# Designing an antibody Fv against THEM4

The target is a bacterial acyl-coenzyme A thioesterase, THEM4.

Target sequence: METADRDKYGFCFACGKKNPIGLKLDFRFEDEKARAEFTPGPYHESWNGVFHGGLLAVCLDEAFGYVLYFQGLKGMTARMEMRIRKTVRTGQKILLTGEVRKRTRKIVETYARAEFEDGTLAAEATAAMYLADRDSPKSSD

Starting Fv, numbered sequentially along each chain (H: heavy, L: light): VH: QVQLVQSGAEVKKPGASVKVSCKASGYTITDYNMSWVRQAPGQGLEWMGVIFKRGPTRYAQKLQGRVTMTTDTSTSTAYMELRSLRSDDTAVYYCARDERDAAAVWGQGTTVTVSS VL: DIQMTQSPSSLSASVGDRVTITCRASEDVYDLLSWYQQKPGKAPKLLIYAADELYTGVPSRFSGSGSGTDFTLTISSLQPEDFATYYCQQSQSPSTFGQGTKLEIK

The two are predicted to dock like this:
């Protein structure tokens, strides 16, 4: 099980350890996917007792980033489409999964989902992730 | 100069294990993903797996459970271990540094012969 | 796994000829396709990455084209040093190689 270095991005709202209002998601690499768990608290609600859909989108967006990160890539979300299938309540644990579908030299098509503990799909998303410049050889000359 | 230098030829019996080393020089080994590729005598290239620069690995399905790829950053050396050897594991084994999703810099190859 | 099929398996050609080798993927690999040259007893050498990008130091007579499932390596004017076996590789995950094309000089 592989884990990311969250100290490097300490103020990231999604994963940063130093962000006092952040979600502090802790992704690991497992079975070729990025995985994390999250239980929404009272400060994450939209309607009373309902996890904010925008924060759910933050969780899924972070899964896109980490599935690339673990595979030596760095990308920015260029396009995201999310579908909420079931309401997530505060206090209700969700299991986050991100995975690569297909990619080009510049773009990674990713998929992410949030599931309840019993495996029921709560939400899912796809994204086109635009890759940062990578694998530039260092020149010693 | 970027260079990958592999350990020497090995002769093994069926059921044994082999661990091939790949010493990297001219760059920081954890800046790039590294692939392992093998080639049986008279045959084509077979992708074995990759160790991503951040540590995770992915292996060819047929080798899952028998192969382990690691990196020792203190010695700038990558390792590929293949266990429970069979005669059809006889091959030349290559390490390669990946650039832009392609195997750009290759080691010289390590011949592994598995025979009774 | 995505299967890669090269055509032809072997061919003979003369110095100066234009040579074309094709590679077909069993499913869409977009542009994650590379080409390699291998001479007997040597490690492979990267020629082309990302379907059409020439790797540093590779002679300009080599070119690649295609996307999706159909890809082509072209040698515009064959030289004696081009006698070798050529491989394509798709780099979706997991990666796979084609079976190789042996190029013989007449």
């Amino acid at each position: 099980m592989e884990t990311a270095d969250r100290d490097k991005y300490g103020f990231c709202f999604a994963c940063g350890k130093k962000n006092p209002i952040g979600l502090k998601l802790d992704f690991r690499f497992e079975d070729e996917k990025a995985r994390a768990e999250f239980t929404p608290g009272p400060y994450h609600e939209s309607w009373n007792g309902v996890f904010h859909g925008g924060l759910l989108a933050v969780c899924l967006d972070e899964a896109f980033g980490y599935v690339l990160y673990f595979q030596g890539l760095k990308g920015m979300t260029a396009r995201m489409e999310m579908r909420i299938r079931k309401t997530v309540r505060t206090g209700q644990k969700i299991l986050l999964t991100g995975e690569v579908r297909k990619r080009t030299r510049k773009i990674v098509e990713t998929y992410a989902r949030a599931e309840f503990e019993d495996g029921t799909l709560a939400a899912e998303a796809t994204a086109a992730m635009y890759l940062a410049d990578r694998d530039s050889p260092k020149s010693s000359d | 100069q970027v260079q990958l230098v592999q350990s020497g030829a090995e002769v093994k019996k069926p059921g044994a294990s082999v661990k091939v080393s790949c010493k990297a020089s001219g760059y920081t080994i954890t800046d790039y993903n590294m692939s392992w590729v093998r080639q049986a005598p008279g045959q084509g290239l077979e992708w074995m797996g990759v160790i991503f620069k951040r540590g995770p690995t992915r292996y060819a399905q047929k080798l899952q459970g028998r192969v382990t790829m690691t990196t020792d950053t203190s010695t700038s050396t990558a390792y590929m271990e293949l266990r429970s050897l069979r005669s059809d594991d006889t091959a030349v084994y290559y390490c390669a540094r990946d650039e832009r999703d392609a195997a750009a810099v290759w080691g010289q190859g390590t011949t592994v012969t598995v025979s009774s | 796994d995505i299967q890669m099929t090269q055509s032809p398996s072997s061919l003979s050609a003369s110095v100066g000829d234009r040579v074309t080798i094709t590679c077909r993927a069993s499913e869409d690999v977009y542009d994650l396709l590379s080409w390699y040259q291998q001479k007997p007893g040597k490690a492979p050498k990267l020629l082309i990455y990302a379907a059409d990008e020439l790797y540093t130091g590779v002679p300009s007579r080599f070119s690649g084209s295609g996307s999706g499932t159909d890809f082509t390596l072209t040698i515009s004017s064959l030289q004696p040093e081009d006698f070798a076996t050529y491989y394509c590789q798709q780099s979706q995950s997991p990666s796979t190689f084609g079976q190789g094309t042996k190029l013989e000089i007449k």

All structures and binding effects here are computed predictions, and only experiments could confirm them.

## Around the target's R105 and F29

Step 1 is L:L32M, which ranks worse than the starting design, our first baseline. In CDR-L1, methionine packs against the target's R103 and T104 just as leucine does, so the contacts don't explain the drop. The more rigid, branched leucine may simply fit better, and it stays.

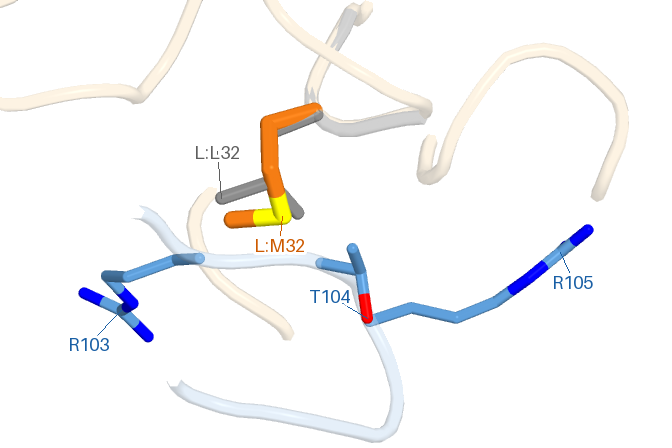
L:L32M beside target R103, T104 and R105, with the old side chain in gray, the new one in orange and the target in blue. Only one of the repeated predictions is pictured each time, with dashes for its possible hydrogen bonds; the description keeps to bonds found in a majority of the models.

With H:P56A in step 2, the modelled interface improves, giving a new baseline. This CDR-H2 proline lies against the target's E2, F29 and F70, while alanine touches only E2 and F29 in this model. Since the gain comes without an added contact, a smaller side chain or a freer backbone may be letting the loop settle more comfortably.

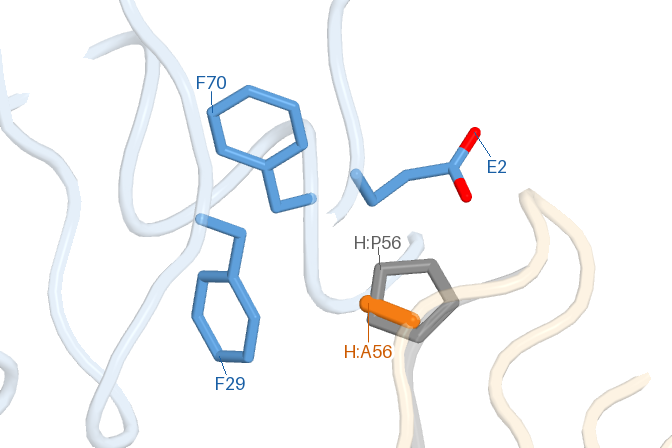
H:P56A with target E2, F29 and F70.

Step 3 pairs H:F52T with L:A50V and ranks far worse. In CDR-H2, threonine keeps phenylalanine's contact with target Q71 and adds a hydrogen bond to the F70 backbone. In CDR-L2, valine retains alanine's packing and backbone hydrogen bond with target R105. Elsewhere, H:R54 loses its hydrogen bond to the target's Y69 backbone, and H:D101 its salt bridge with R134. Either the missing ring or the bulkier valine could be unsettling the fit, and neither substitution is kept.

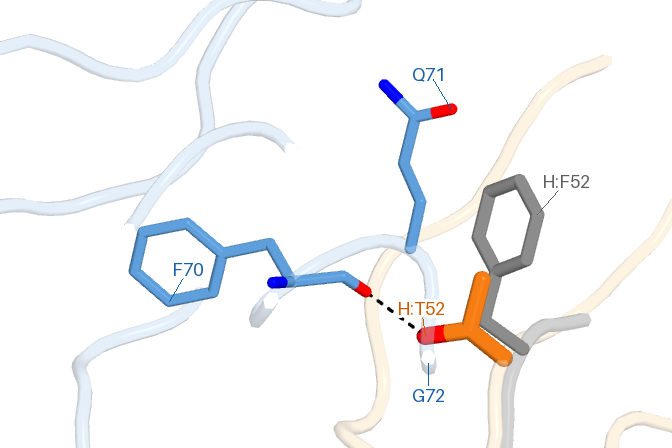
H:F52T with target F70, Q71 and G72.

Step 4, L:A50L/L:E53K, also ranks far worse and is discarded. In the baseline, L:A50 sits against target R105 and L:E53 forms a salt bridge with it, but the variant cannot be placed reliably on the target. Leucine may crowd the arginine and lysine may repel it, though the pair doesn't separate these effects.

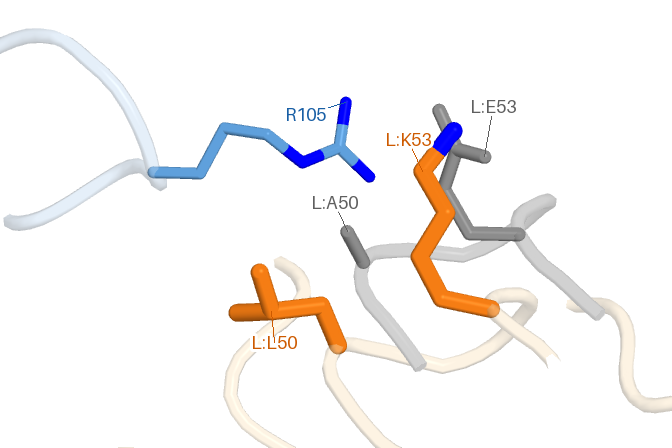
L:A50L/L:E53K with target R105.

## CDR-H2 and the charged contacts

H:F52W ranks better in step 5 and joins the baseline. Tryptophan keeps the packing on target Q71 and also reaches F29, so its larger ring plausibly covers more nonpolar surface. Nearby, H:R58 gains a hydrogen bond to the backbone of target E32, while H:R54 gives up its bond to the Y69 backbone.

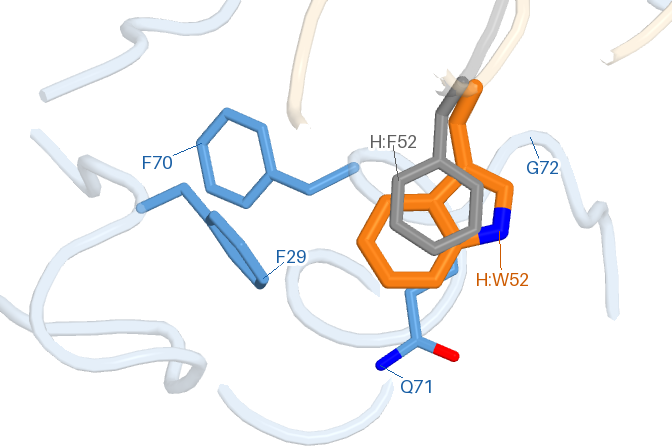
H:F52W with target F29, F70, Q71 and G72.

Step 6 restores the original proline with H:A56P, and the modelled interface deteriorates. Both residues touch the target's E2, F29 and F70 in this setting, but with proline the bond from H:R58 to the E32 backbone disappears. Alanine stays, having now come out ahead with either aromatic residue at H:52. That fits the idea that proline constrains the loop unfavorably.

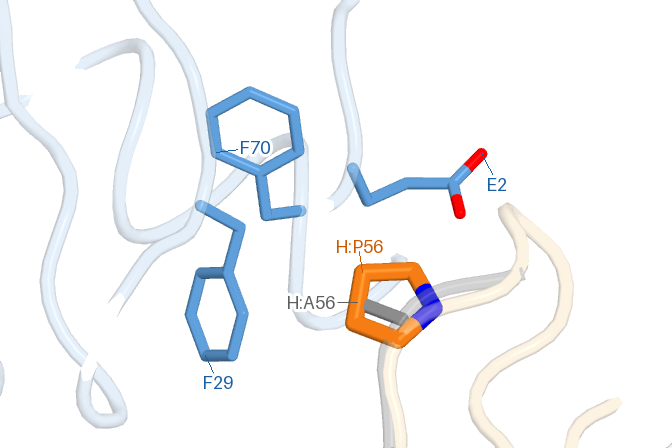
H:A56P with target E2, F29 and F70.

In step 7, H:D101Q ranks far worse. The CDR-H3 aspartate forms salt bridges with target R103 and R134, whereas glutamine hydrogen-bonds to R103 and the T104 backbone. New hydrogen bonds also link H:W52 to the target's Q71 backbone and the L:S91 backbone to R103, while H:R58 loses its E32 backbone bond and L:L32 its contact with R105. Neutral hydrogen bonds apparently cannot replace a negative charge between arginines, so aspartate remains.

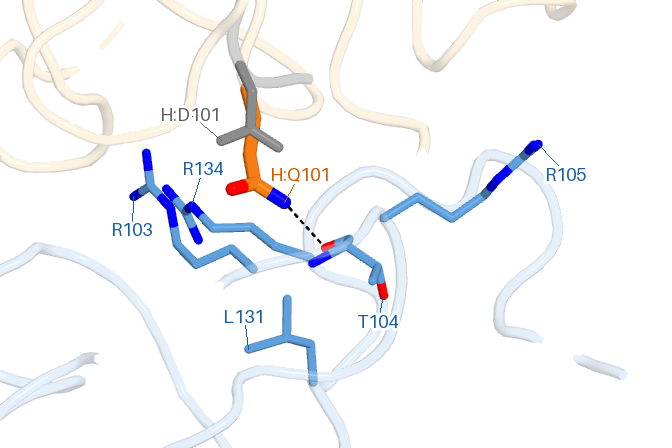
H:D101Q with target R103, T104, R105, L131 and R134.

H:A56R, step 8, ranks worse than the baseline. Arginine packs on the target's F29 and F70 but loses alanine's contact with E2, forming no salt bridge despite its charge. H:R58 again lets go of the E32 backbone. Taken with the proline results, this suggests a spot suited to a small, undemanding residue, and alanine is retained.

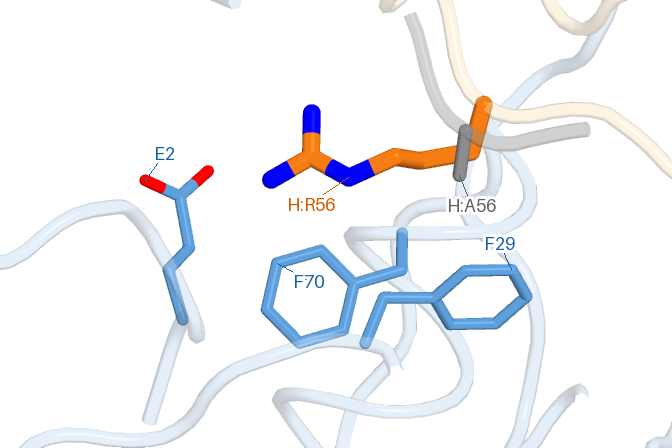
H:A56R with target E2, F29 and F70.

Step 9 tries L:D52S, and the ranking is essentially unchanged. The CDR-L2 aspartate has a salt bridge with target R105, while serine makes no lasting contact. L:D31 and L:E53 also pair with that arginine, which may make this bridge dispensable in a way that those of H:D101 are not. The baseline keeps aspartate.

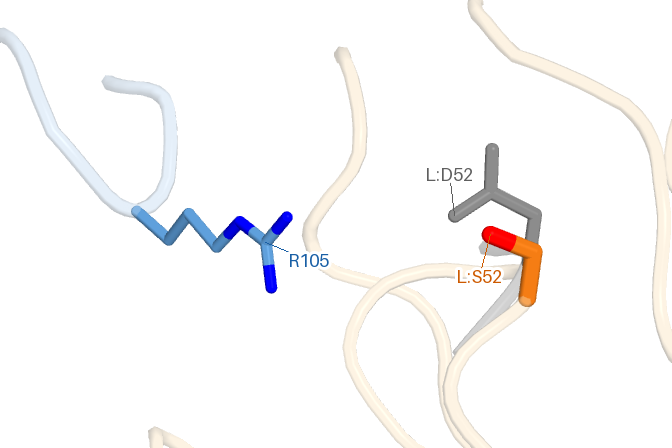
L:D52S with target R105.

The modelled interface deteriorates sharply with H:R58F in step 10. This CDR-H2 arginine packs against target E32, forms a salt bridge with it and hydrogen-bonds to its backbone. Phenylalanine can supply neither polar interaction, which probably explains why no dependable binding pose emerges. Arginine stays.

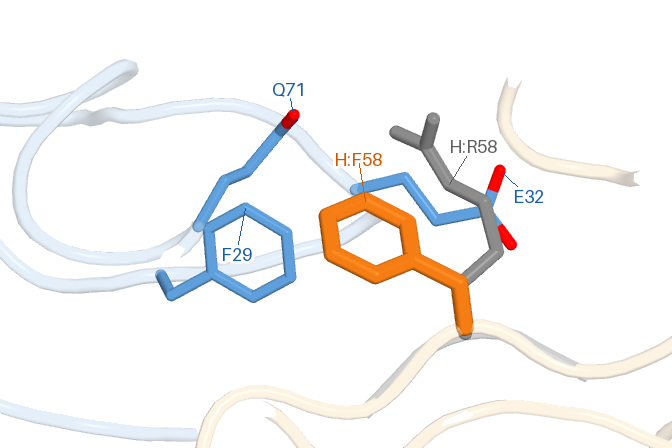
H:R58F laid onto the earlier design's pose, with target F29, E32 and Q71.

Step 11 combines H:K53Q/H:D101K and ranks far worse, so both are dropped. In the baseline, H:K53 rests on target G72 and H:D101 pairs with R103 and R134, while the variant's placement is too uncertain to assign contacts. A lysine facing those arginines is the likelier problem, given step 7, but H:K53Q is never tested alone.

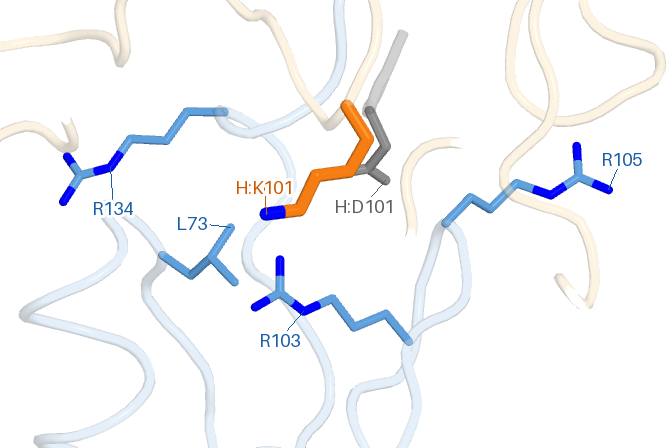
H:D101K with target L73, R103, R105 and R134.

## CDR-H3, the light chain and the target's C-terminal loop

Step 12, H:E99Q/L:P94R, ranks better, and both substitutions enter the baseline. H:E99 in CDR-H3 has no persistent target contact, but glutamine hydrogen-bonds to the backbone of target S136 and K138 and packs on P137. L:94 in CDR-L3 stays free of steady contact as either proline or arginine.

The pose shifts as well. H:V2 now touches target S140, H:R97 bonds to the K138 backbone, and L:Y49 packs on P137. In exchange, H:A56 leaves F70, H:R58 loses its E32 backbone bond, and L:E27 loses its salt bridge with K102. Unlike glutamate, glutamine can donate hydrogen bonds to backbone carbonyls, which offers a plausible explanation, although an indirect contribution from L:P94R cannot be excluded.

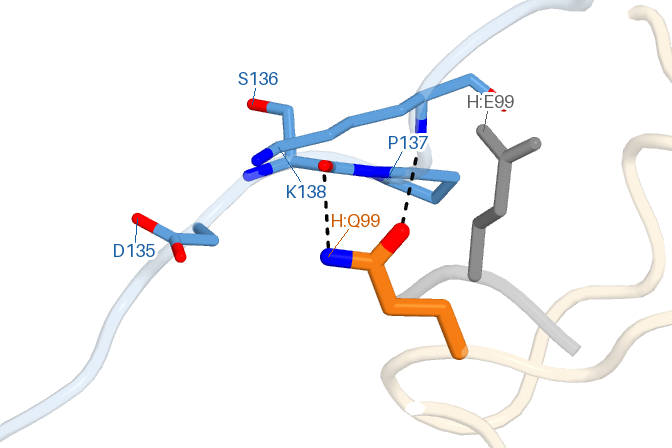
H:E99Q with target D135, S136, P137 and K138.

With H:R97D/L:Y55L in step 13, the modelled interface deteriorates badly, and the baseline stands. The CDR-H3 arginine hydrogen-bonds to the backbone of target K138, a residue the shorter aspartate only grazes. In CDR-L2, leucine still packs on P137 as tyrosine does, but H:V2 loses target S140. The hold on the target's tail seems to loosen, with either substitution a possible cause.

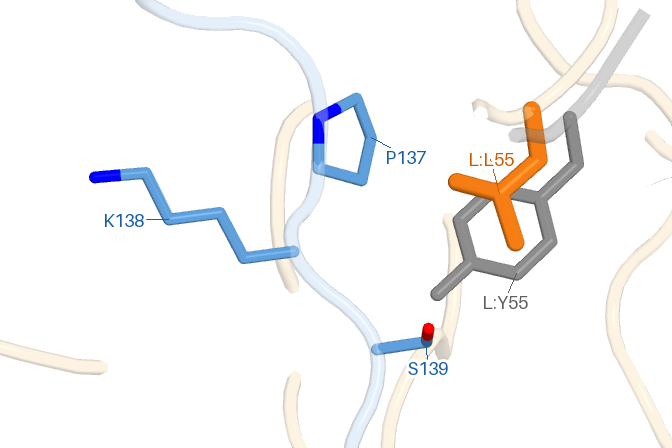
L:Y55L with target P137, K138 and S139.

H:A103M in step 14 ranks about level with the baseline and is not adopted. Neither alanine nor methionine at this CDR-H3 position keeps contact with the target, so the extra nonpolar bulk presumably has nothing there to pack against.

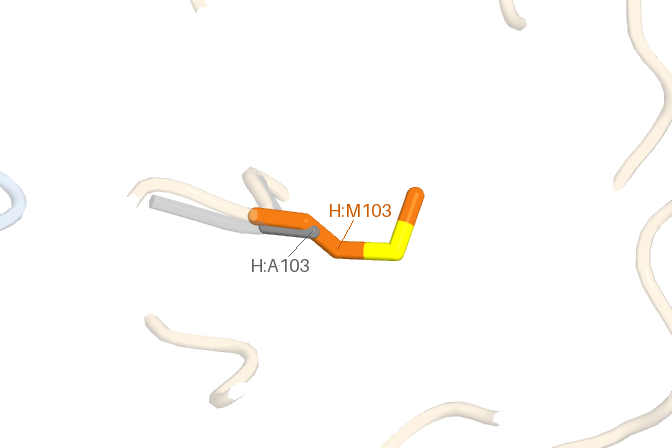
H:A103M, with no target residue close enough to be drawn.

Step 15 makes H:W52D/L:Y49S, which ranks far worse and is set aside. The tryptophan covers target F29 and Q71, and the framework tyrosine packs on P137 and hydrogen-bonds to S136. With small polar residues in their place, the model finds no trustworthy pose. Lost aromatic packing is a reasonable explanation, but each site's share is unknown.

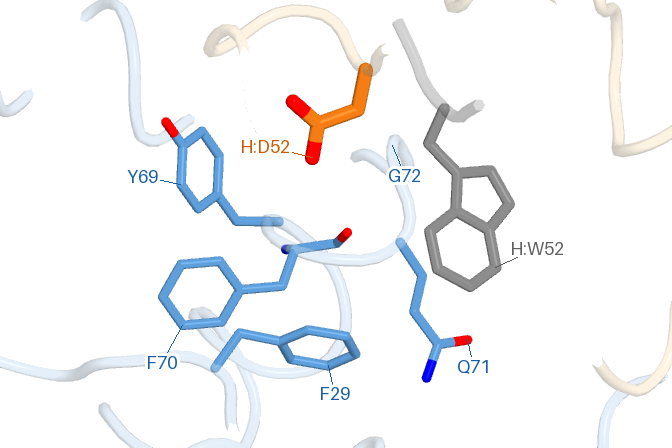
H:W52D with target F29, Y69, F70, Q71 and G72.

For step 16, L:Y30F/L:Y49A, the ranking is again far worse, and both tyrosines stay. In CDR-L1, phenylalanine preserves the packing on target K102 and T104 but lacks the hydroxyl for the hydrogen bond to K102. Alanine at L:49 loses touch with target S136 and P137. More of the tail comes away too: H:V2 loses S140, H:R97 its K138 backbone bond, and H:Q99 its packing on P137. This suggests that L:Y49 helps seat the tail, though L:Y30F may add to the drop.

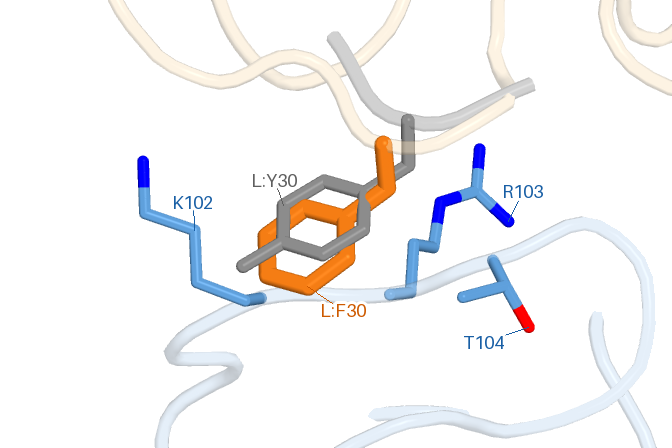
L:Y30F with target K102, R103 and T104.

## The whole interface

The best design is the baseline from step 12, carrying H:F52W/H:P56A/H:E99Q/L:P94R. It ranks far better than the start, and its interface is predicted with confidence.

Final sequence: VH: QVQLVQSGAEVKKPGASVKVSCKASGYTITDYNMSWVRQAPGQGLEWMGVIWKRGATRYAQKLQGRVTMTTDTSTSTAYMELRSLRSDDTAVYYCARDQRDAAAVWGQGTTVTVSS VL: DIQMTQSPSSLSASVGDRVTITCRASEDVYDLLSWYQQKPGKAPKLLIYAADELYTGVPSRFSGSGSGTDFTLTISSLQPEDFATYYCQQSQSRSTFGQGTKLEIK

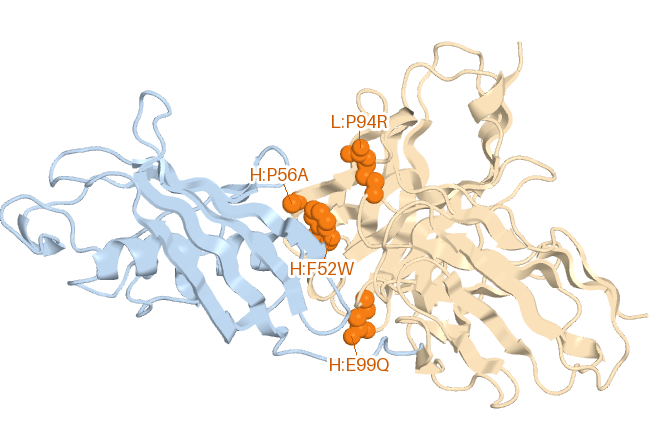
The final complex, with the target in pale blue, the binder in pale orange and the side chains that differ from the start as orange spheres.

Along the target's basic K102 to R105 stretch, the predictions favor acidic partners. H:D101 pairs with R103 and appears to need its charge. L:D31, L:D52 and L:E53 surround R105, although L:D52 can become serine at little predicted cost. Leucine is preferred over methionine at L:32, and L:Y30 supplies packing and a hydrogen bond at K102.

Around the target's F29, Q71 and E32, they favor a large aromatic at H:52, tryptophan over phenylalanine, with a small alanine at H:56 and arginine at H:58 to meet E32.

At the target's S136 to S140 tail, the favored design offers hydrogen bonds to the backbone from H:Q99 and H:R97, with L:Y49 and L:Y55 against P137. The evidence here is less direct because these positions change only in pairs.

The predictions argue against neutralizing H:D101, putting phenylalanine at H:58, or using proline or arginine at H:56. More tentatively, from paired substitutions, avoid positive charges facing the target's arginines, extra bulk at L:50, and small residues in place of the aromatics at H:52 and L:49.